The target, a bacterial FHA domain-containing protein: MEIIAYVRSVNGVEIEVAAERWAHVVEAHDYMSGNLDMVLETVAEPDFVARGRRGELLAVRLFEKTNISRKHCVVVYREEEKRGFVITAFMTSRADKIRRRGIVWERKN

The starting binder, a nanobody of 115 residues: QVQLQESGGGLVQAGGSLRLSCAVSGITVSSAIMYWYRQAPGKQRELVAIIMGKNTKYYADSAKGRFTISRDNTKNTVYLQMDNLKPEDTAVYYCNAGQRRKHYWGQGTQVTVSS

Here is the predicted structure of the unmutated complex.
């Protein structure tokens, strides 16, 4: 399984982006093609991280300008001991819904 | 300046084959993620195939087993070999490059499959 990118999460964990996972992201959300760097930035420097239902994490970051419009990028990932991996990613206008799921990390201003 | 130019489309009978080419300038195909998409009249654009990394390839279910994506790094060109073509493969085919939050599209090449 080929890893096409690595990024450290806010918890210092190395998060892998596998080629197969990236293909699934783009197949599900075609506007994400070309936005691998956006995914990495979101994991590394989110506005906040929320808890998912099954132990995954959701890193969320606002981008004032994207190939669509002003959007939040959401990256769903999992941390396991010393490494983690990206599950999926997408853009949304409803980051408020994700915020209500329970914040486990938030950037301080 | 980045340019992508598709070629190789045309009219073909069902069961036939075509090889599409995407000539790329301004970026290196081996360092980018390269995509083939298609769009039929009145339908949404859909992913066909991806080539990324060292040589990792991905195919949508509609293409799997019939289409092969490849690249020639010397010619900086990406190909889509399409075999056993069906009328439902009729569409404009686009190559796309994604690198550093920038999106580059070609103009498209028409593929028409008659029964």
């Amino acid at each position: 399984m080929e890893i096409i990118a690595y990024v450290r999460s806010v918890n210092g964990v190395e998060i892998e982006v596998a080629a197969e996972r990236w293909a699934h992201v783009v197949e599900a959300h075609d506007y994400m093609s070309g936005n691998l760097d956006m995914v990495l930035e979101t994991v590394a420097e989110p506005d906040f991280v929320a808890r998912g239902r099954r132990g995954e994490l959701l890193a969320v970051r606002l981008f004032e300008k994207t190939n669509i419009s002003r959007k939040h990028c959401v990256v769903v990932y999992r941390e396991e001991e010393k490494r983690g991996f990206v599950i999926t990613a997408f853009m949304t206008s409803r980051a408020d819904k994700i915020r209500r799921r329970g914040i486990v990390w938030e950037r301080k201003n | 300046q980045v340019q992508l130019q598709e070629s190789g489309g045309g009219l073909v009978q069902a069961g036939g084959s075509l090889r599409l080419s995407c000539a790329v300038s301004g970026i290196t195909v081996s360092s980018a993620i390269m995509y083939w998409y298609r769009q039929a009249p009145g339908k949404q654009r859909e992913l066909v195939a991806i080539i990324m990394g060292k040589n990792t390839k991905y195919y949508a279910d509609s293409a799997k087993g019939r289409f092969t994506i490849s690249r020639d790094n010397t010619k900086n060109t990406v190909y889509l070999q399409m075999d056993n073509l069906k009328p439902e493969d009729t569409a404009v085919y686009y190559c796309n490059a994604g690198q550093r939050r920038k999106h580059y599209w070609g103009q498209g090449t028409q593929v028409t499959v008659s029964s």

The site on the target is largely helical, including A19 to E27, D30 to S33 and L36 to E41. Strand residues I4 and F63 and loop residues such as E2, G34 and N67 complete it. Numbering runs sequentially along each chain and follows no antibody scheme. Every structure here is computed, and every verdict on binding comes from a predicted score for the interface, not a measurement.

## Trial 1: position 50

What does I to S at position 50, in the binder's CDR2, do to the starting design?

Result: The variant is a far poorer predicted binder. I50 rests against target A23, whereas with serine the binder cannot be placed reliably. A small polar side chain probably leaves this nonpolar spot uncovered. The starting design stays.

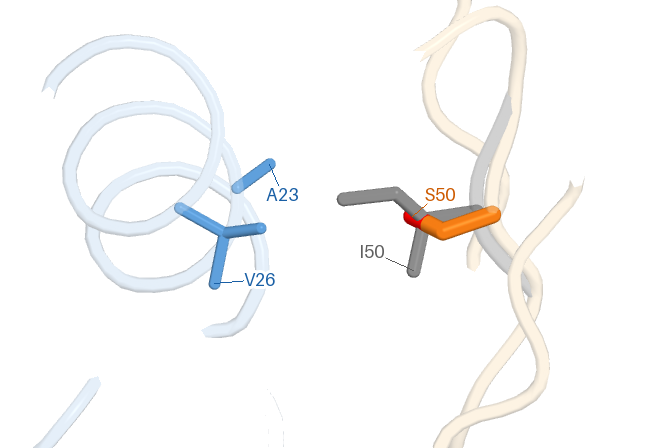
I to S at position 50, overlaid on the earlier pose by target A23 and V26, with the old side chain gray, the new one orange and target residues blue. Here and below, any dashes link polar atoms that lie close in one sampled model; only those that persist from model to model count as bonds in the text.

## Trial 2: position 50

How does I to M at position 50 compare?

Result: The predicted effect is strongly positive. Where isoleucine meets target A23, methionine lies against A19 and W22. Its longer, flexible chain plausibly reaches nonpolar surface that isoleucine cannot.

Nearby, binder L47 takes up target A23, and binder Y37 hydrogen-bonds to the backbone of target V26. The gain comes despite some lost CDR2 contacts and a close approach of two like charges, binder E46 and target E27. This becomes the best design so far.

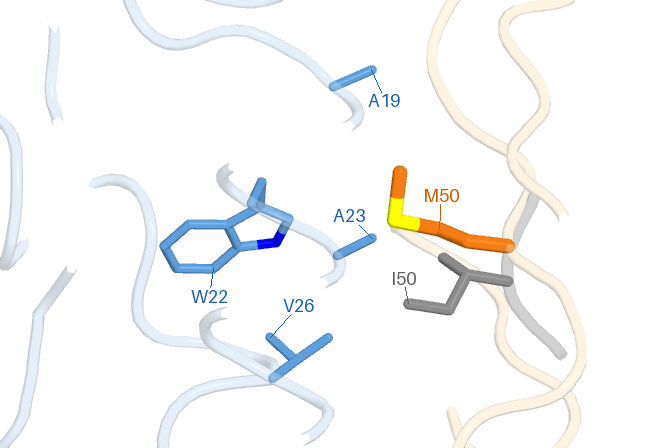
I to M at position 50, with target A19, W22, A23 and V26.

## Trial 3: positions 58 and 102

What follows from Y to S at position 58, in CDR2, with K to Y at position 102, in CDR3?

Result: The pair is far inferior by the score and is dropped. Y58 covers target E20 and A23, while K102 only grazes target G34. The variant has no dependable pose. Losing the ring at 58 is a plausible cause, but the replacements are not tested separately.

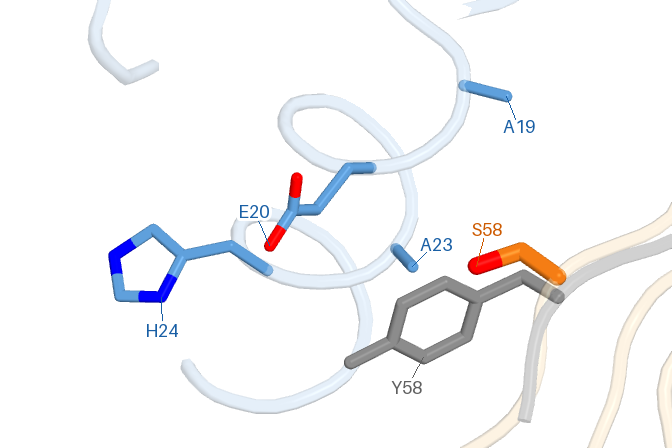
Y to S at position 58, with target A19, E20, A23 and H24.

## Trial 4: positions 96 and 99

How does the binder fare with N to D at position 96 and Q to N at position 99, both in CDR3?

Result: It is a much poorer predicted binder, and neither replacement is kept. N96 hydrogen-bonds to target S33, but D96 holds no lasting contact. Q99 brushes target G34, whereas N99 makes a backbone-to-backbone hydrogen bond with target D37. The binder shifts, and its Y35 and Y37 change hydrogen-bond partners. This trial alone cannot divide the blame.

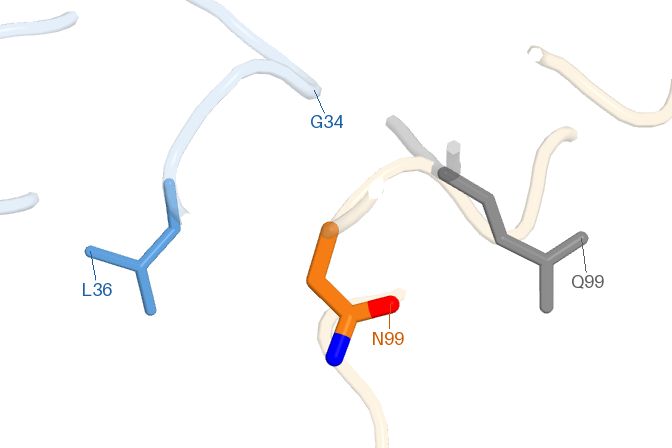
Q to N at position 99, with target G34 and L36.

## Trial 5: positions 58 and 100

What about Y to H at position 58 with R to S at position 100, in CDR3?

Result: The predicted effect is strongly negative. H58 keeps target A23 and adds a hydrogen bond to E27, but gives up tyrosine's contact with E20. Position 100 has little contact before or after, yet neighboring binder R101 loses its salt bridge to target D37. The smaller ring or the lost positive charge could be responsible. Both replacements are discarded.

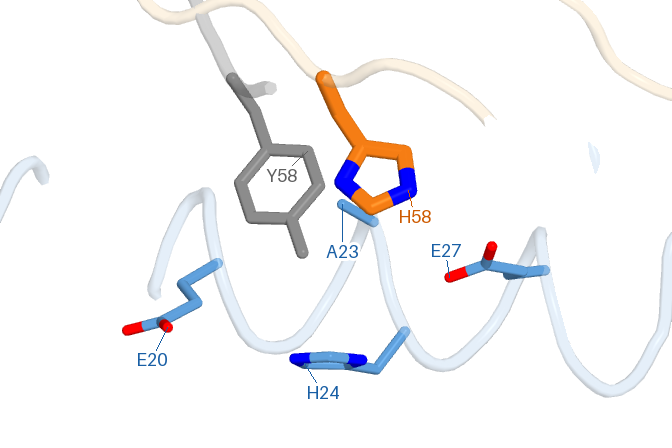
Y to H at position 58, with target E20, A23, H24 and E27.

## Trial 6: position 99

What does Q to N at position 99 do alone?

Result: By the score, it is far inferior to the best design so far and is not kept. Q99 merely skims target G34, yet the variant cannot be placed with confidence. The contacts do not explain this, though the replacement could by itself account for the loss in trial 4.

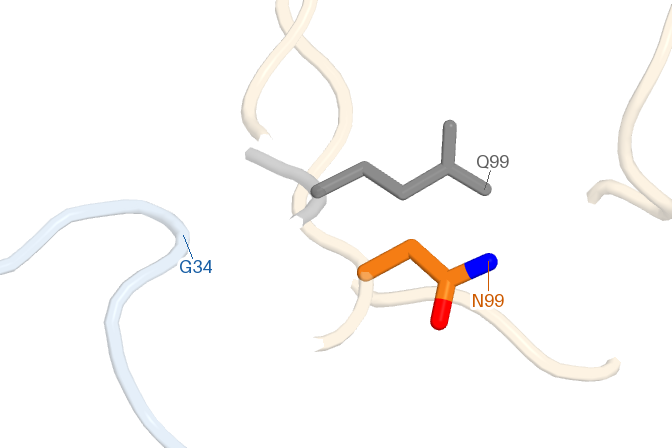
Q to N at position 99, with target G34.

## Trial 7: position 56

How does T to I at position 56, in CDR2, turn out?

Result: The variant is a poorer predicted binder. T56 both touches target E2 and hydrogen-bonds to it. Isoleucine keeps the touch and reaches target I4, but has no hydroxyl to offer. The hydrogen bond appears to be worth more than the added nonpolar contact, and threonine stays.

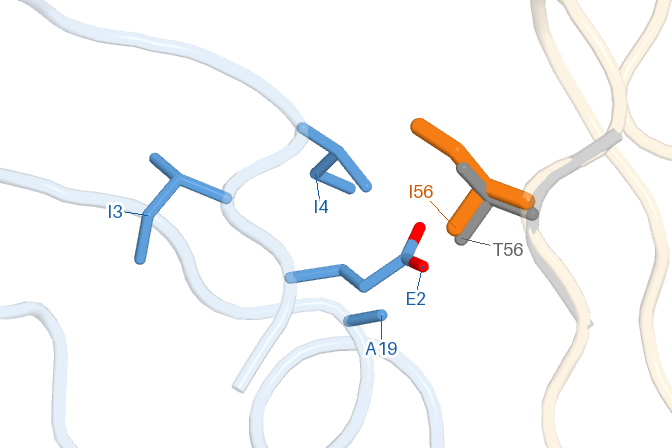
T to I at position 56, with target E2, I3, I4 and A19.

## Trial 8: positions 35 and 50

What comes of Y to Q at position 35, in CDR1, with M to L at position 50?

Result: The predicted effect is negative and large. Y35 lies against target V26 and S33 and hydrogen-bonds to W22 and the S33 backbone, while M50 covers target A19 and W22. The variant finds no reliable pose. Glutamine lacks the ring and leucine the reach, so either could matter. Neither is kept.

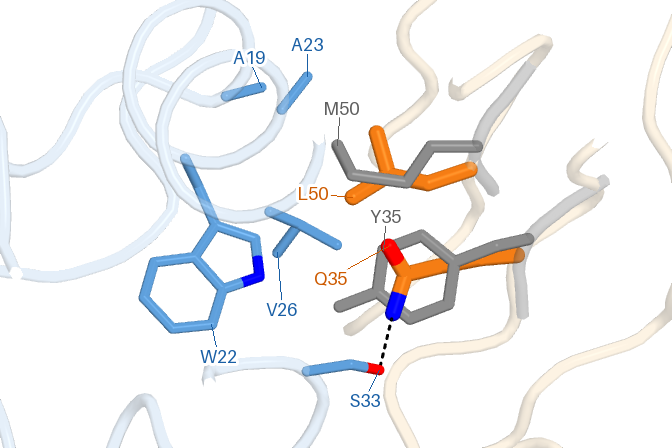
Y to Q at position 35 and M to L at position 50, with target A19, W22, A23, V26 and S33.

## Trial 9: positions 33 and 99

Where do I to M at position 33, in CDR1, and Q to S at position 99 leave the design?

Result: It is a better predicted binder. M33 sits against target W22 and L36, as isoleucine does, and S99 grazes target G34, as glutamine does. The unchanged partners offer no explanation, and neither replacement can take the credit alone. Both enter the best design so far.

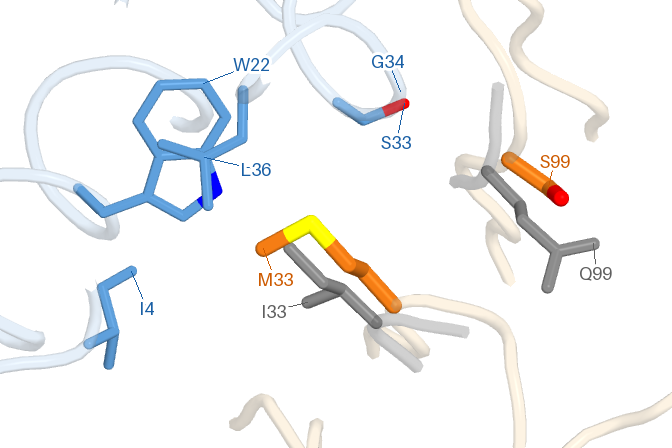
I to M at position 33 and Q to S at position 99, with target I4, W22, S33, G34 and L36.

## Trial 10: position 96

What is the effect of N to D at position 96 alone?

Result: The variant is far inferior by the score. Aspartate keeps asparagine's hydrogen bond to target S33, while binder H103 trades a bond to target N67 for one to S33. Binder M33 and R101 each add a contact. A negative charge near target D30 may be the cost, which would also fit trial 4. N96 stays.

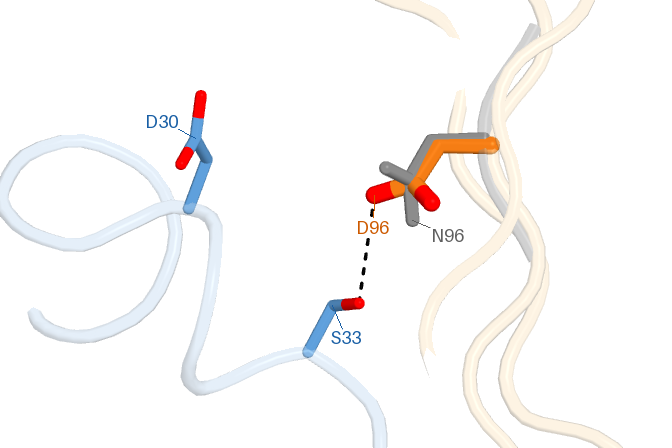
N to D at position 96, with target D30 and S33.

## Trial 11: position 101

How does R to L at position 101, in CDR3, fare?

Result: It gives a far poorer predicted binder. R101 forms salt bridges with target D37 and E41 and a backbone-to-backbone hydrogen bond with G34. Leucine cannot pair with acids and lies against target K65 instead. Binder R100 picks up E41, apparently without making up the loss. Arginine is retained.

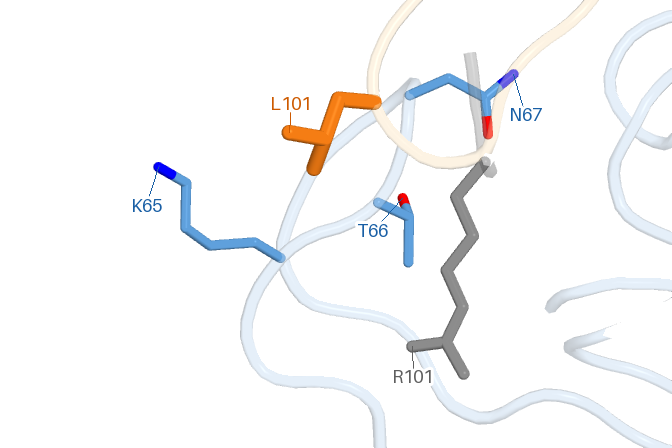
R to L at position 101, the old binder overlaid on the new pose, with target K65, T66 and N67.

## Trial 12: position 103

What happens with H to N at position 103, in CDR3?

Result: The predicted effect is positive. Asparagine keeps histidine's hydrogen bond to target N67 and lets go of target Y31. Binder Y37 now meets target D30, and binder R101 meets target M38. The smaller side chain may let its neighbors settle closer. This is now the best design so far.

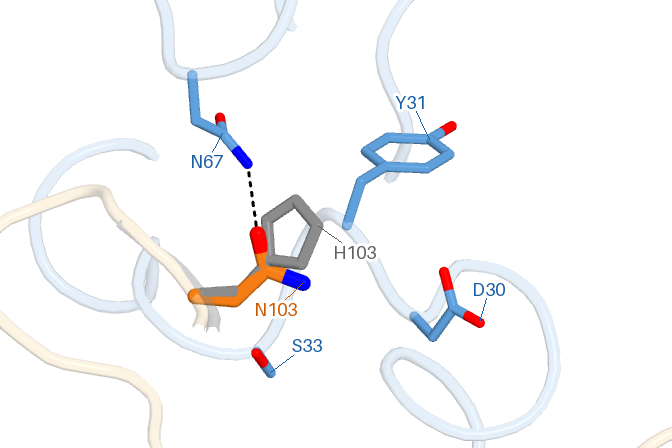
H to N at position 103, with target D30, Y31, S33 and N67.

## Trial 13: positions 97 and 101

How do A to T at position 97, in CDR3, and R to K at position 101 compare?

Result: Together they are inferior by the score and are dropped. Position 97 only brushes target S33 either way. K101 keeps the charge but leaves target G34, D37, M38 and E41, drifting toward T66 and N67. Binder R100 takes over D37, M38 and E41, and binder N103 loses its bond to target N67. This suggests the acidic patch suits arginine, though T97 may contribute to the loss.

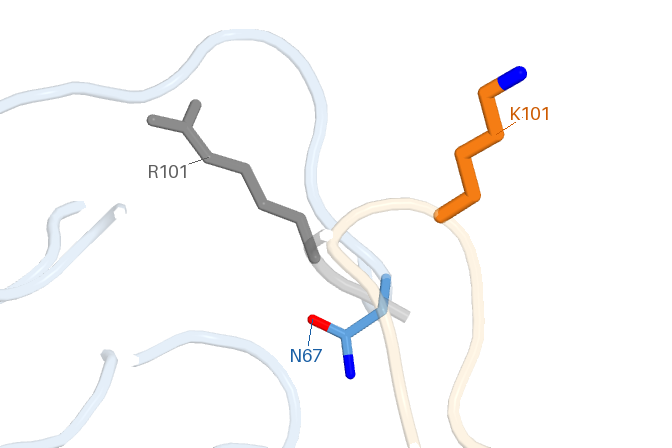
R to K at position 101, the old binder overlaid on the new pose, with target N67.

## Trial 14: positions 35 and 103

What do Y to K at position 35 and N to Q at position 103 bring?

Result: The variant is a much poorer predicted binder and is set aside. No trustworthy pose remains to show successors to Y35's contacts with target W22, V26 and S33, or N103's bond to target N67. As in trial 8, losing the tyrosine is a likely cause, but again it is not isolated.

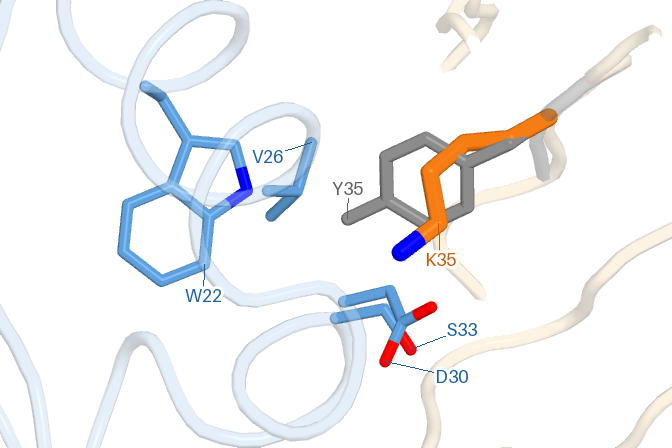
Y to K at position 35, overlaid on the earlier pose, with target W22, V26, D30 and S33.

## Trial 15: position 98

What does G to N at position 98, in CDR3, do?

Result: The predicted effect is sharply negative. G98 lightly touches target S33 and G34, and with asparagine the binder's placement becomes uncertain. There may be no room for the side chain, or the loop may need glycine's backbone freedom. Glycine stays.

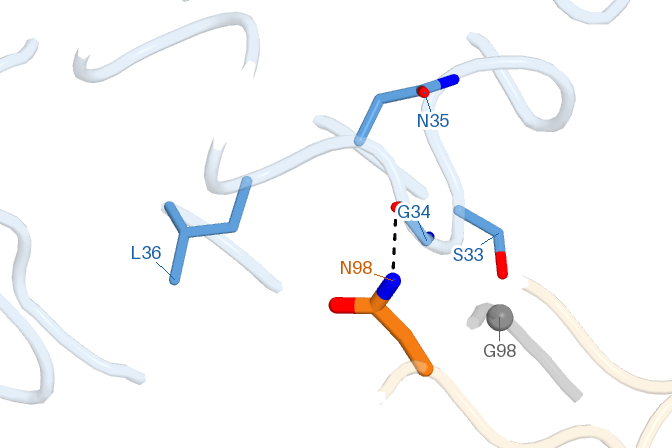
G to N at position 98, with target S33, G34, N35 and L36.

## Trial 16: position 50

How does M to I at position 50 fare in the best design so far?

Result: It is a poorer predicted binder. Isoleucine returns to target A23, leaving A19 and W22. Binder Y37 no longer lies against target V26, nor binder R101 against target M38. This agrees with trial 2, and methionine stays.

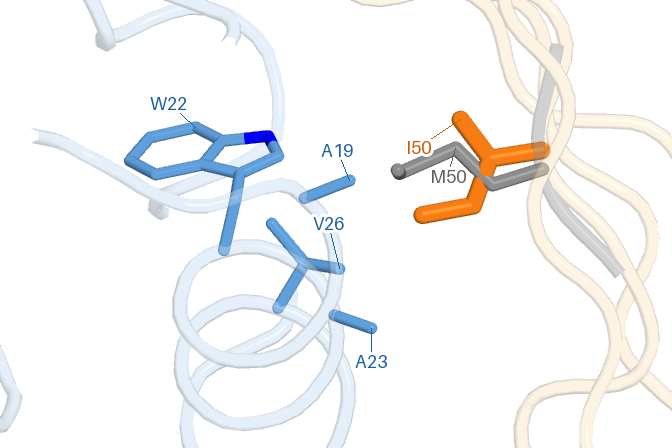
M to I at position 50, with target A19, W22, A23 and V26.

## The design and its target

The overall best comes from trial 12 and carries M33, M50, S99 and N103. It is a far better predicted binder than the starting design, with a confidently modelled interface.

Its sequence: QVQLQESGGGLVQAGGSLRLSCAVSGITVSSAMMYWYRQAPGKQRELVAMIMGKNTKYYADSAKGRFTISRDNTKNTVYLQMDNLKPEDTAVYYCNAGSRRKNYWGQGTQVTVSS

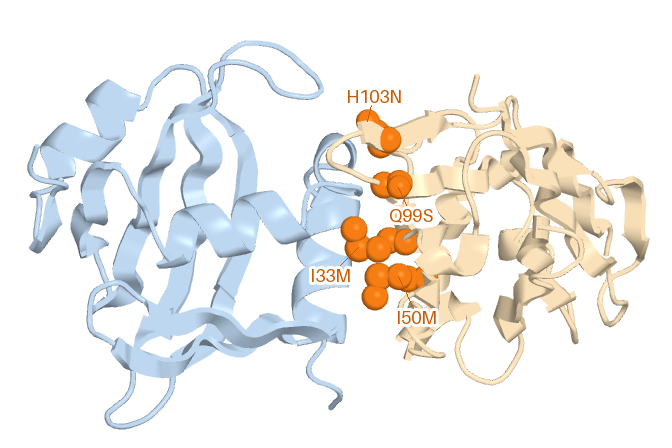
The whole final complex, with the target pale blue, the binder pale orange and side chains that differ from the start as orange spheres.

The predictions favor nonpolar cover around target W22, above all a long, flexible methionine at binder position 50. Binder M33 also lies here, though its benefit is seen only together with S99. Tyrosines at binder 35 and 58 spread over target V26 and S33, and E20 and A23, respectively. Both appear worth keeping, though they are only ever changed alongside another residue.

Around this core, the predictions favor arginine at binder 101 for target D37 and E41, a hydroxyl at 56 for target E2, and neutral asparagines at 96 and 103 for target S33 and N67.

They disfavor serine or isoleucine at binder 50, a negative charge at 96, and a nonpolar residue at 56 or 101. They also disfavor asparagine at 98 or 99, beside target G34, where even lightly touching positions prove sensitive to replacement.